Q: What is the target, and what is the starting design?

A: The target is a DUF2262 domain-containing protein from a Planctomycetaceae bacterium, perhaps just one domain of it: MQQTIQTDQFGQVEYNSATHSYDGQHRVSCFHSKQFSINADEFNEGLEQLHAFLSWLDANQTKMKHRVEYAIEDNDLIWDDTWDSILGDDWAERWDESGDGFLEDYLQFVSVNFYQNHIHLWVNTSGLHSDHLVHAHIKRENEAFDVDYCEL
The starting binder is a 91-residue minibinder: GKKIIRVIMDLPGGLTAELVARDDNGKFDQVIFKTKNGVVFMAIPASKLNLTEEEKADEIRRLAPNLPDETVAAILAALEIAKKILEKLRQ

Co-folded model of the target and the binder:
């Protein structure tokens, strides 16, 4: 494995033998961590997809948050008792009335990686899942990106 | 009130495992795995600590399929340590 690689997209990336990945940094401000990892066996595809995703995300943060919100519901990650405590007992009615974006202010992007031909997005939900991070599996659709599924 | 207990375990290659436990509800206990640069690459809820070693290894490989066998073994050892810490906290 080449220990360091210079890339046009992200500058220098560095091989990590413990994870078999190339680690680098991006500049998208909404992420808590600007660091990423790309599976070394998928390096060229990972560079292209991460660059495309991060470029798209820089202008589409709200859309991605709404898609993560939808995936949380679609994958049965609603924790009624915890959400009653944090959001109030009437949160389900308020969500129905508000529509898309109800969770937007609770969602914070933590970090992003590439492996298994997918972008992997880690999301903090501000206590809605306690200290768990939501792991979103991102798929590319034409010139945009959507959540395939998510899990805890 | 609630009290959060955090235990950081160092792994080979600068990786870390952080056990996050709450004194009021163990349902949300978890182990978070990060690279030396702080990139989260896996999180394992405490509910999965009682799985067999093979089942845990299968879950690790599903969540992070590019990890070398040595790293998977180190993660399994960290999960066993986390399990024992939680057992002591809950006595």
């Amino acid at each position: 494995m080449q220990q360091t690689i210079q890339t046009d997209q992200f500058g220098q990336v560095e091989y990590n033998s413990a994870t078999h990945s190339y680690d680098g940094q991006h500049r998208v401000s909404c992420f808590h961590s600007k660091q990423f990892s790309i599976n070394a066996d998928e390096f060229n595809e990972g560079l292209e997809q991460l660059h495309a995703f991060l470029s798209w995300l820089d202008a589409n943060q709200t859309k991605m948050k709404h898609r993560v919100e939808y995936a949380i519901e679609d994958n049965d990650l609603i924790w009624d008792d915890t959400w009653d405590s944090i959001l109030g007992d009437d949160w389900a009615e308020r969500w129905d009335e508000s529509g898309d974006g109800f969770l937007e202010d609770y969602l914070q992007f933590v970090s992003v990686n590439f492996y298994q031909n997918h972008i992997h997005l880690w999301v903090n939900t501000s206590g809605l899942h306690s200290d768990h991070l939501v792991h979103a599996h991102i798929k590319r659709e034409n010139e945009a990106f959507d959540v395939d599924y998510c899990e805890l | 009130g609630k009290k959060i207990i955090r235990v950081i375990m160092d792994l080979p290659g600068g990786l870390t495992a952080e056990l996050v436990a709450r004194d009021d509800n163990g349902k949300f206990d978890q182990v978070i795995f990060k690279t030396k640069n702080g990139v989260v690459f896996m999180a394992i809820p405490a509910s999965k600590l009682n799985l067999t070693e093979e089942e845990k290894a299968d879950e690790i490989r599903r969540l992070a399929p590019n990890l070398p066998d040595e790293t998977v073994a180190a993660i399994l050892a960290a999960l066993e340590i986390a399990k024992k810490i939680l057992e002591k906290l809950r006595q």
The structures are modelled, and the binding effects, plausible as they may be, are predicted rather than measured.

Q: How does it sit?

A: It covers target strands and the loops beside them. The binder's V39 and V40 lie against the target's Q35, F36, W122 and L133. R62, on the first helix, forms a salt bridge with the target's E151, while L63's backbone hydrogen-bonds to Y115. P65, L67 and P68 line the next loop, against Y115, Q116 and the A18–H20 stretch. V20 and Q30 reach the target's 131–132 loop.

Q: Take F28→T + R61→Y first. What do the old residues do?

A: F28, in a binder loop, lies against the target's W79. R61, on the first helix, has no steady contact. The mutant outperforms the starting design in silico, so both edits are kept. T28 still touches W79, adds S130, and its backbone bonds to H132; R22 now pairs with D131. Perhaps a small polar residue suits this loop, but R61→Y comes with it and can't be ruled out.

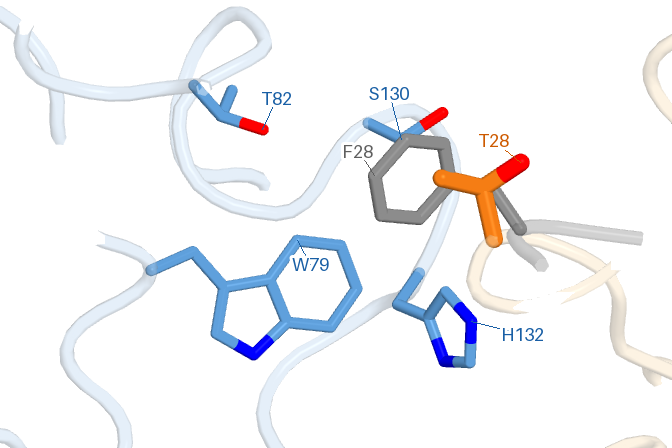
Close-up of F28→T, with the old side chain gray, the new one orange, and target residues W79, T82, S130 and H132 blue. In every panel, a dashed line is a polar contact in that particular model; the discussion ignores those that don't recur across predictions.

Q: Now L15→V + N66→K?

A: L15, on a binder strand, rests on the target's A18 and T19. N66, in the loop after the first helix, hydrogen-bonds to T19's backbone and touches N39. The mutant is predicted to bind much more tightly, and both edits join the working design. Oddly, V15 and K66 themselves make only light contacts. Elsewhere, N37 bonds to D23, and the backbones of Y61 and R62 bond to Q116. Those gains may explain the result, though not which edit matters.

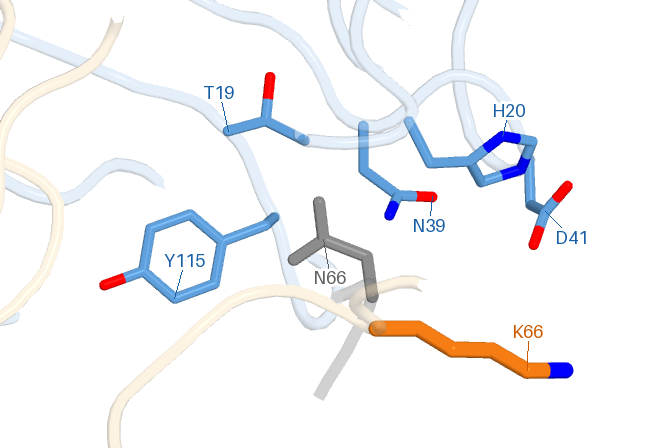
Close-up of N66→K near target residues T19, H20, N39, D41 and Y115.

Q: What about R22→K + K66→H?

A: R22, on a strand, forms a salt bridge with the target's D131; K66 lightly touches T19, H20, N39 and D41. This mutant is a poorer predicted binder than the working design, which stays as it is. K22 bonds to S130 instead of pairing with D131, and H66 settles against N39 and Y115. Losing the charge pair is a likely cost, but the edits aren't separated.

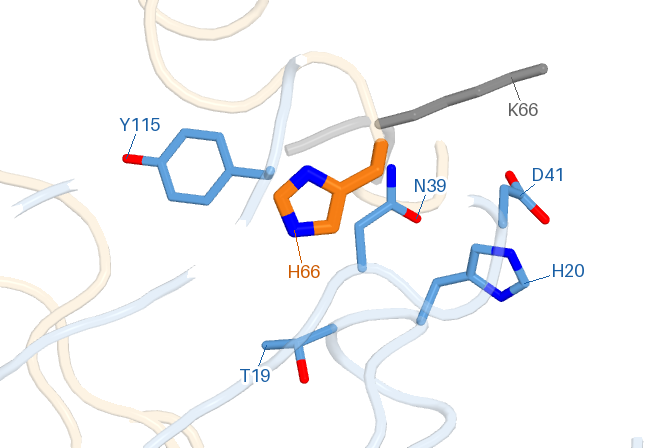
Close-up of K66→H near target residues T19, H20, N39, D41 and Y115.

Q: And R62→K + P65→N?

A: R62 pairs with the target's E151 and bonds to Q116 through its backbone; P65 rests on Y115. Together the edits are expected to hurt badly, and neither is kept. K62 keeps the positive charge but loses both contacts, while N65 shifts to Q116. The missing salt bridge probably contributes.

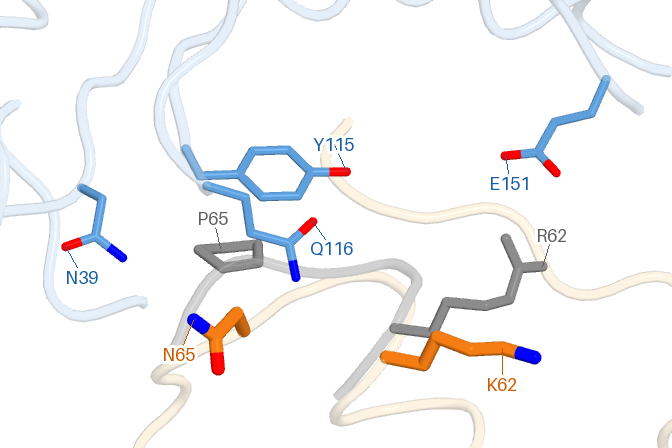
Close-up of R62→K and P65→N near target residues N39, Y115, Q116 and E151.

Q: Next, G13→I + N37→E, both in loops?

A: G13 only grazes the target's N16 and A18, whereas N37 hydrogen-bonds to D23 and touches Q35. The mutant falls far short of the working design in silico, so nothing changes. E37 still touches Q35 but puts a negative charge near D23, and R22's salt bridge with D131 also disappears. Charge repulsion is a reasonable suspect, though G13→I could share the blame.

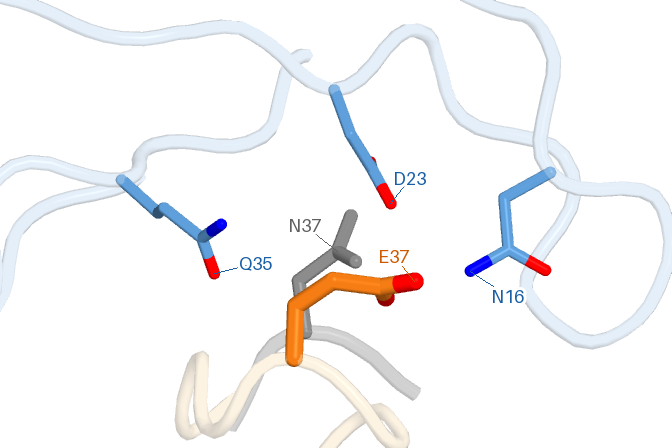
Close-up of N37→E near target residues N16, D23 and Q35.

Q: How does V40→L + T71→M fare?

A: V40, in a loop, touches the target's W122 and L133, and its backbone bonds to N113 and W122. T71, on the second helix, bonds to A18's backbone through its side chain. The mutant underperforms in silico, and the working design stands. L40 loses L133 and the backbone bond to W122; M71 touches A18 but cannot replace threonine's hydroxyl bond. Either loss could matter.

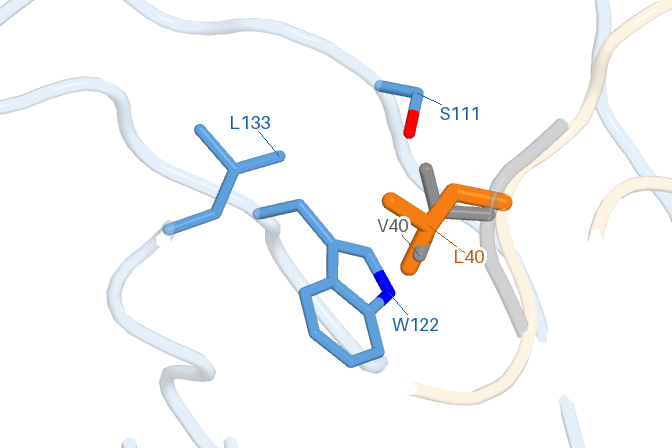
Close-up of V40→L near target residues S111, W122 and L133.

Q: V39→Y + K66→H brings histidine back at 66. What does V39 do?

A: It lies in a loop against the target's Q35, F36 and N113, while K66 has only its light contacts. The mutant is predicted to bind far more weakly and is dropped. Y39 gains a hydrogen bond to S37 and touches D23, but leaves Q35 and F36. H66 touches H20, N39 and Y115, yet the backbone bonds of Y61 and A64 to Q116 are lost. Tyrosine's bulk may fit poorly here, though H66 clouds the picture.

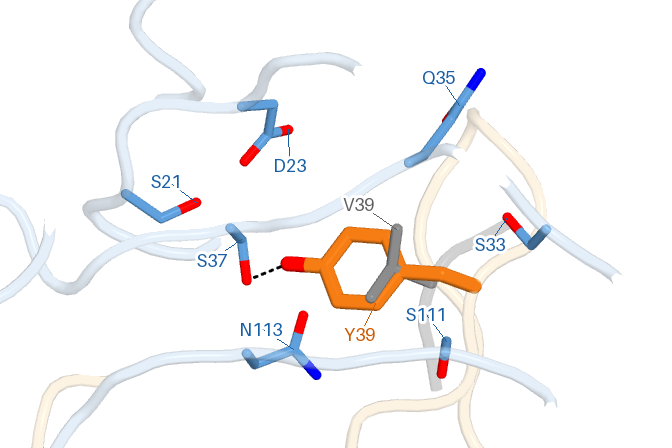
Close-up of V39→Y near target residues S21, D23, S33, Q35, S37, S111 and N113.

Q: What of R62→L + L67→I?

A: R62 has its salt bridge with the target's E151 and its backbone bond to Q116; L67, in the loop, touches T19. The pair is a much poorer predicted binder, so the working design keeps R62 and L67. L62 retains the backbone bond, but an uncharged side chain cannot pair with E151. I67 leaves T19 and only brushes A18.

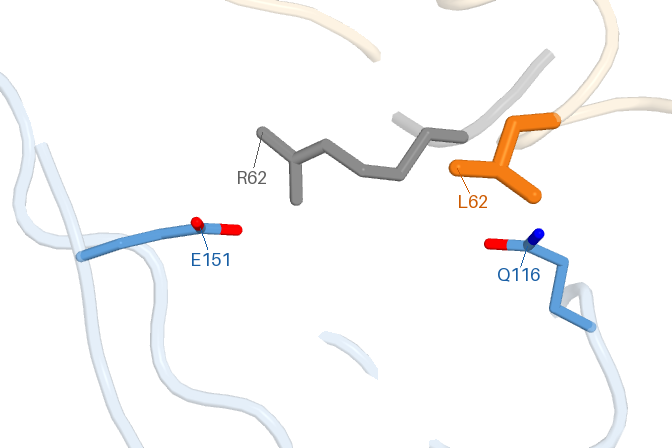
Close-up of R62→L near target residues Q116 and E151.

Q: And T35→S + P68→R?

A: T35 lightly touches the target's N16, T19 and S37. P68, in the loop before the second helix, rests on A18, T19 and H20. A large loss is predicted, and both edits are discarded. S35 keeps its light contacts, but R68 gives up all three of proline's neighbors for S17. A long, charged side chain seems a poor substitute there.

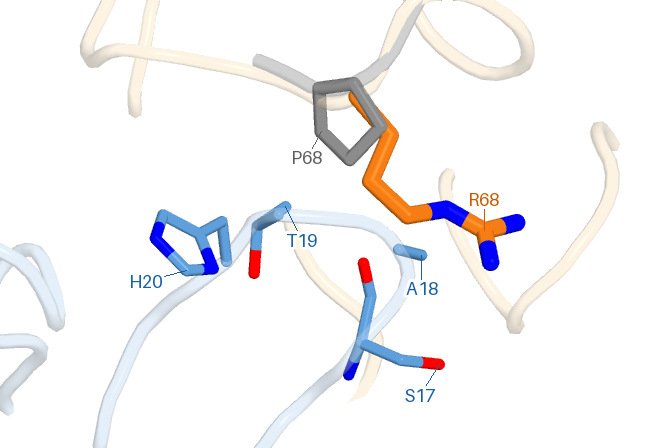
Close-up of P68→R near target residues S17, A18, T19 and H20.

Q: Try R62→H + L63→F, neighbors on the first helix.

A: R62 pairs with the target's E151, and L63's backbone bonds to Y115. The edits are expected to hurt substantially, leaving the working design unchanged. H62 keeps only the backbone bond to Q116. F63 moves onto H135 and loses the bond to Y115. The R22–D131 salt bridge goes too, so the damage can't be pinned on one edit.

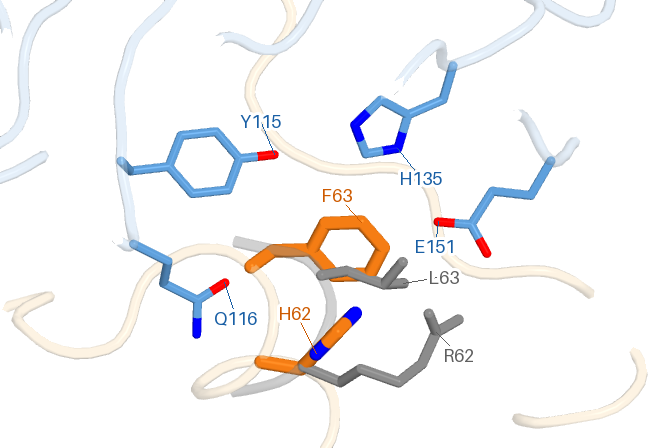
Close-up of R62→H and L63→F near target residues Y115, Q116, H135 and E151.

Q: Could V39→R + K84→Q do something new?

A: V39 touches the target's Q35, F36 and N113; K84, on the second helix, has no steady contact. In silico, the mutant underperforms by a wide margin, and V39 and K84 stay. That is surprising, because R39 forms a salt bridge with D23 and bonds to S37 and N113. Meanwhile N37 loses its bond to D23, and V40 and R62 each lose a backbone bond. The local contacts alone don't explain the drop; perhaps the larger side chain disturbs its surroundings.

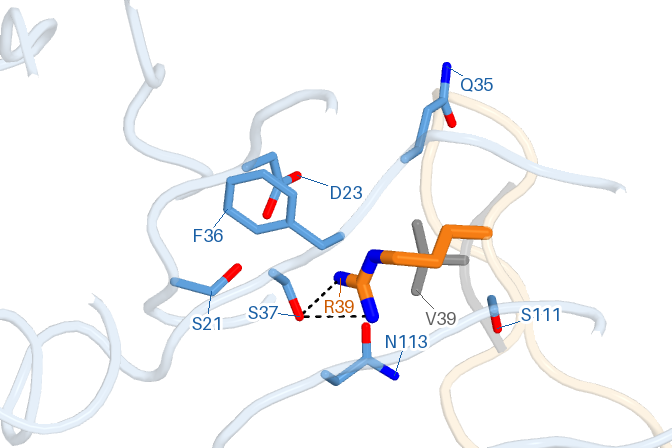
Close-up of V39→R near target residues S21, D23, Q35, F36, S37, S111 and N113.

Q: What about I4→V + V20→I, on neighboring strands?

A: I4 has no steady contact, and V20 lies against the target's D131. This mutant is a better predicted binder than the working design, so both edits are carried forward. I20 still touches D131, and V4 now brushes it. These small changes don't really explain the gain, nor show which edit brings it.

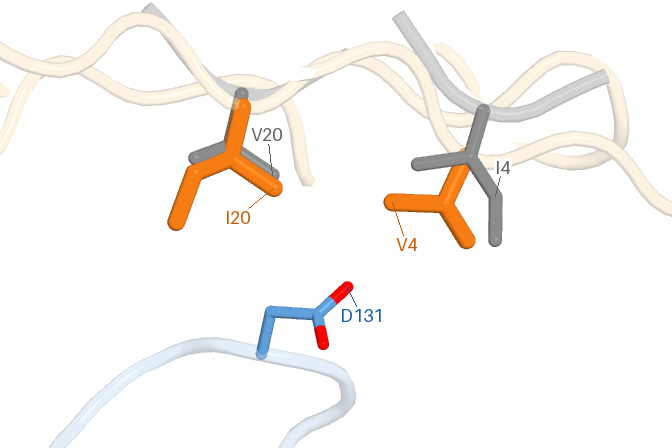
Close-up of I4→V and V20→I near target residue D131.

Q: From there, K36→Q + A64→S?

A: K36, in a loop, touches the target's N16, and A64's backbone bonds to Q116. The mutant is predicted to bind much more weakly, so neither edit is adopted. Q36 has a thinner contact with N16, while S64 keeps its bond. F41 loses its backbone bond to Y115, which may matter, but the contacts explain only part of so large a drop.

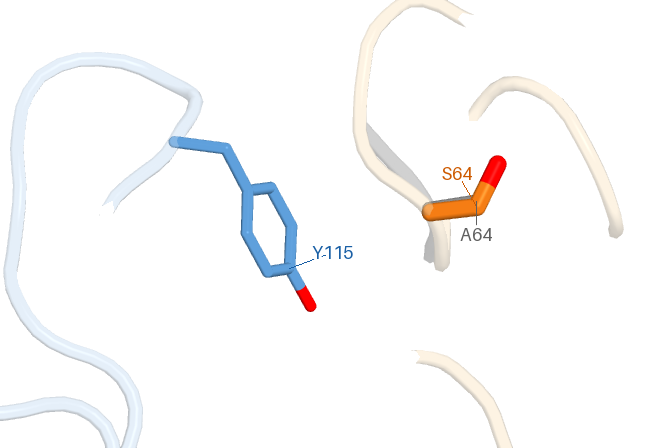
Close-up of A64→S near target residue Y115.

Q: And R62→N + P65→E?

A: R62 again has its salt bridge with the target's E151 and its backbone bond to Q116; P65 rests on Y115. The mutant is expected to be far worse than the working design, which remains in place. N62 keeps the backbone bond but, being neutral, cannot pair with E151. E65 swaps Y115 for Q116. The lost charge pair is a plausible cause, with P65→E as a possible partner.

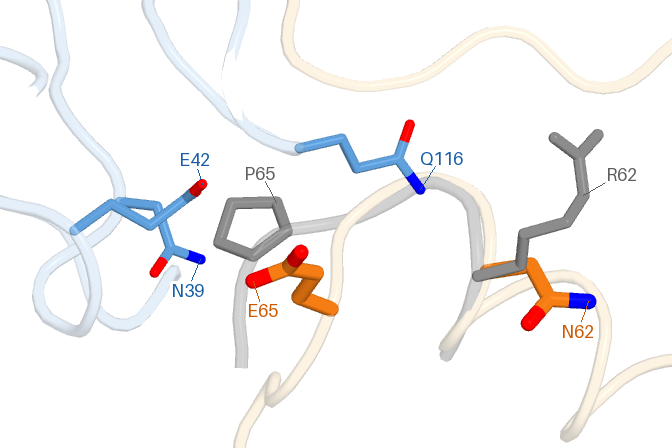
Close-up of R62→N and P65→E near target residues N39, E42 and Q116, with the old binder laid onto the new pose.

Q: How about L63→Y + A64→H?

A: Both old residues hold the target through their backbones, L63 to Y115 and A64 to Q116. The prediction is much weaker binding, and the edits are rejected. Y63 only grazes Y115 and Q116, and H64 lies against Y115; both backbone bonds are gone, as is R22's salt bridge. Bulky side chains may upset this tight stretch.

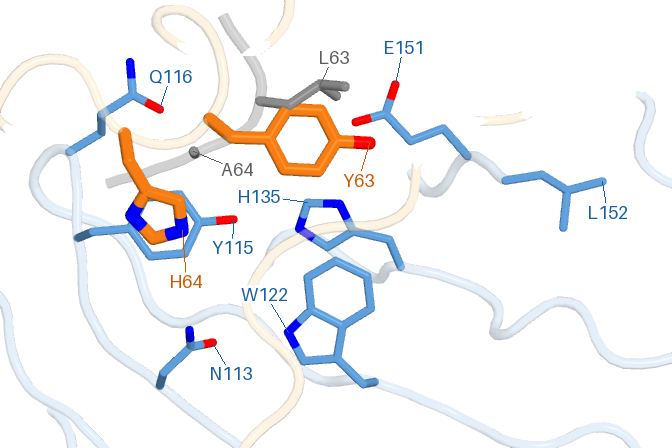
Close-up of L63→Y and A64→H near target residues N113, Y115, Q116, W122, H135, E151 and L152.

Q: And F41→M + A43→N, on a binder strand?

A: F41's backbone bonds to the target's Y115, and A43 lightly touches W122. The mutant is a poorer predicted binder, so F41 and A43 remain. M41 touches T19 but loses the backbone bond. N43 gains a hydrogen bond to H132, which evidently doesn't make up the difference in the prediction.

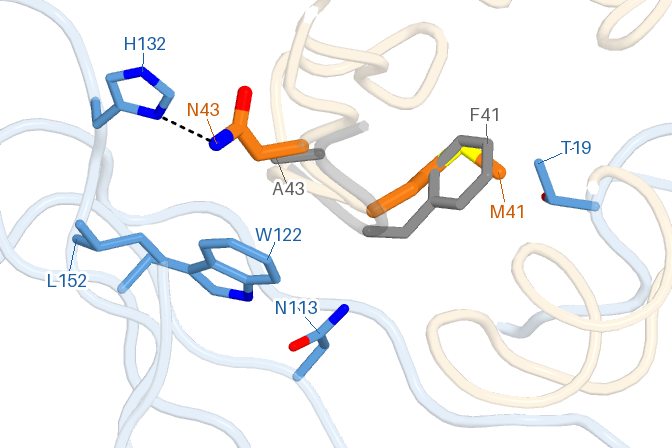
Close-up of F41→M and A43→N near target residues T19, N113, W122, H132 and L152.

Q: So which design ends up best?

A: The one carrying F28→T, R61→Y, L15→V, N66→K, I4→V and V20→I, predicted to bind far more tightly than the start: GKKVIRVIMDLPGGVTAELIARDDNGKTDQVIFKTKNGVVFMAIPASKLNLTEEEKADEIYRLAPKLPDETVAAILAALEIAKKILEKLRQ

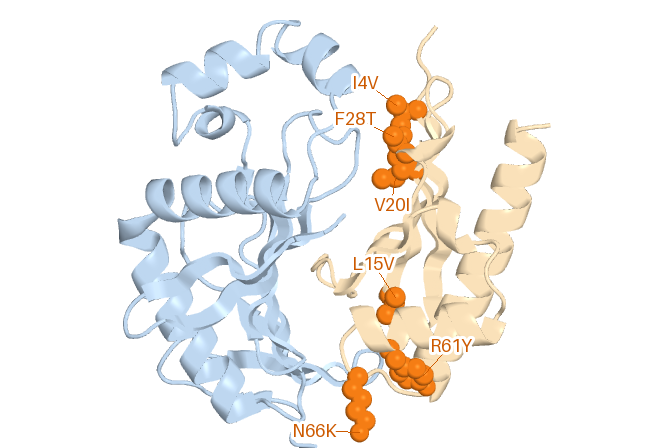
The whole final complex, with the target pale blue, the binder pale orange, and the side chains that differ from the start shown as orange spheres.

Q: What does this target want from a binder?

A: The predictions favor arginine at 62, facing the target's E151: lysine, leucine, histidine and asparagine all fare much worse, though each arrives with another edit. They also favor positive charge near D131, where R6 and R22 both form salt bridges in the final model; lysine at 22 loses that contact. Near D23, avoid a negative charge at 37.

Keep V39 and V40 small and nonpolar against Q35, F36, W122 and L133. Larger residues at 39 do poorly even when they gain polar contacts. Leave L63 and A64 alone, since their backbones hold Y115 and Q116, and every replacement tried there is in a losing pair. Keep P65 by Y115, and P68 by A18, T19 and H20, rather than polar or charged substitutes. Threonine suits 28, and lysine looks preferable to histidine at 66, but because edits came in pairs, these remain leads rather than rules.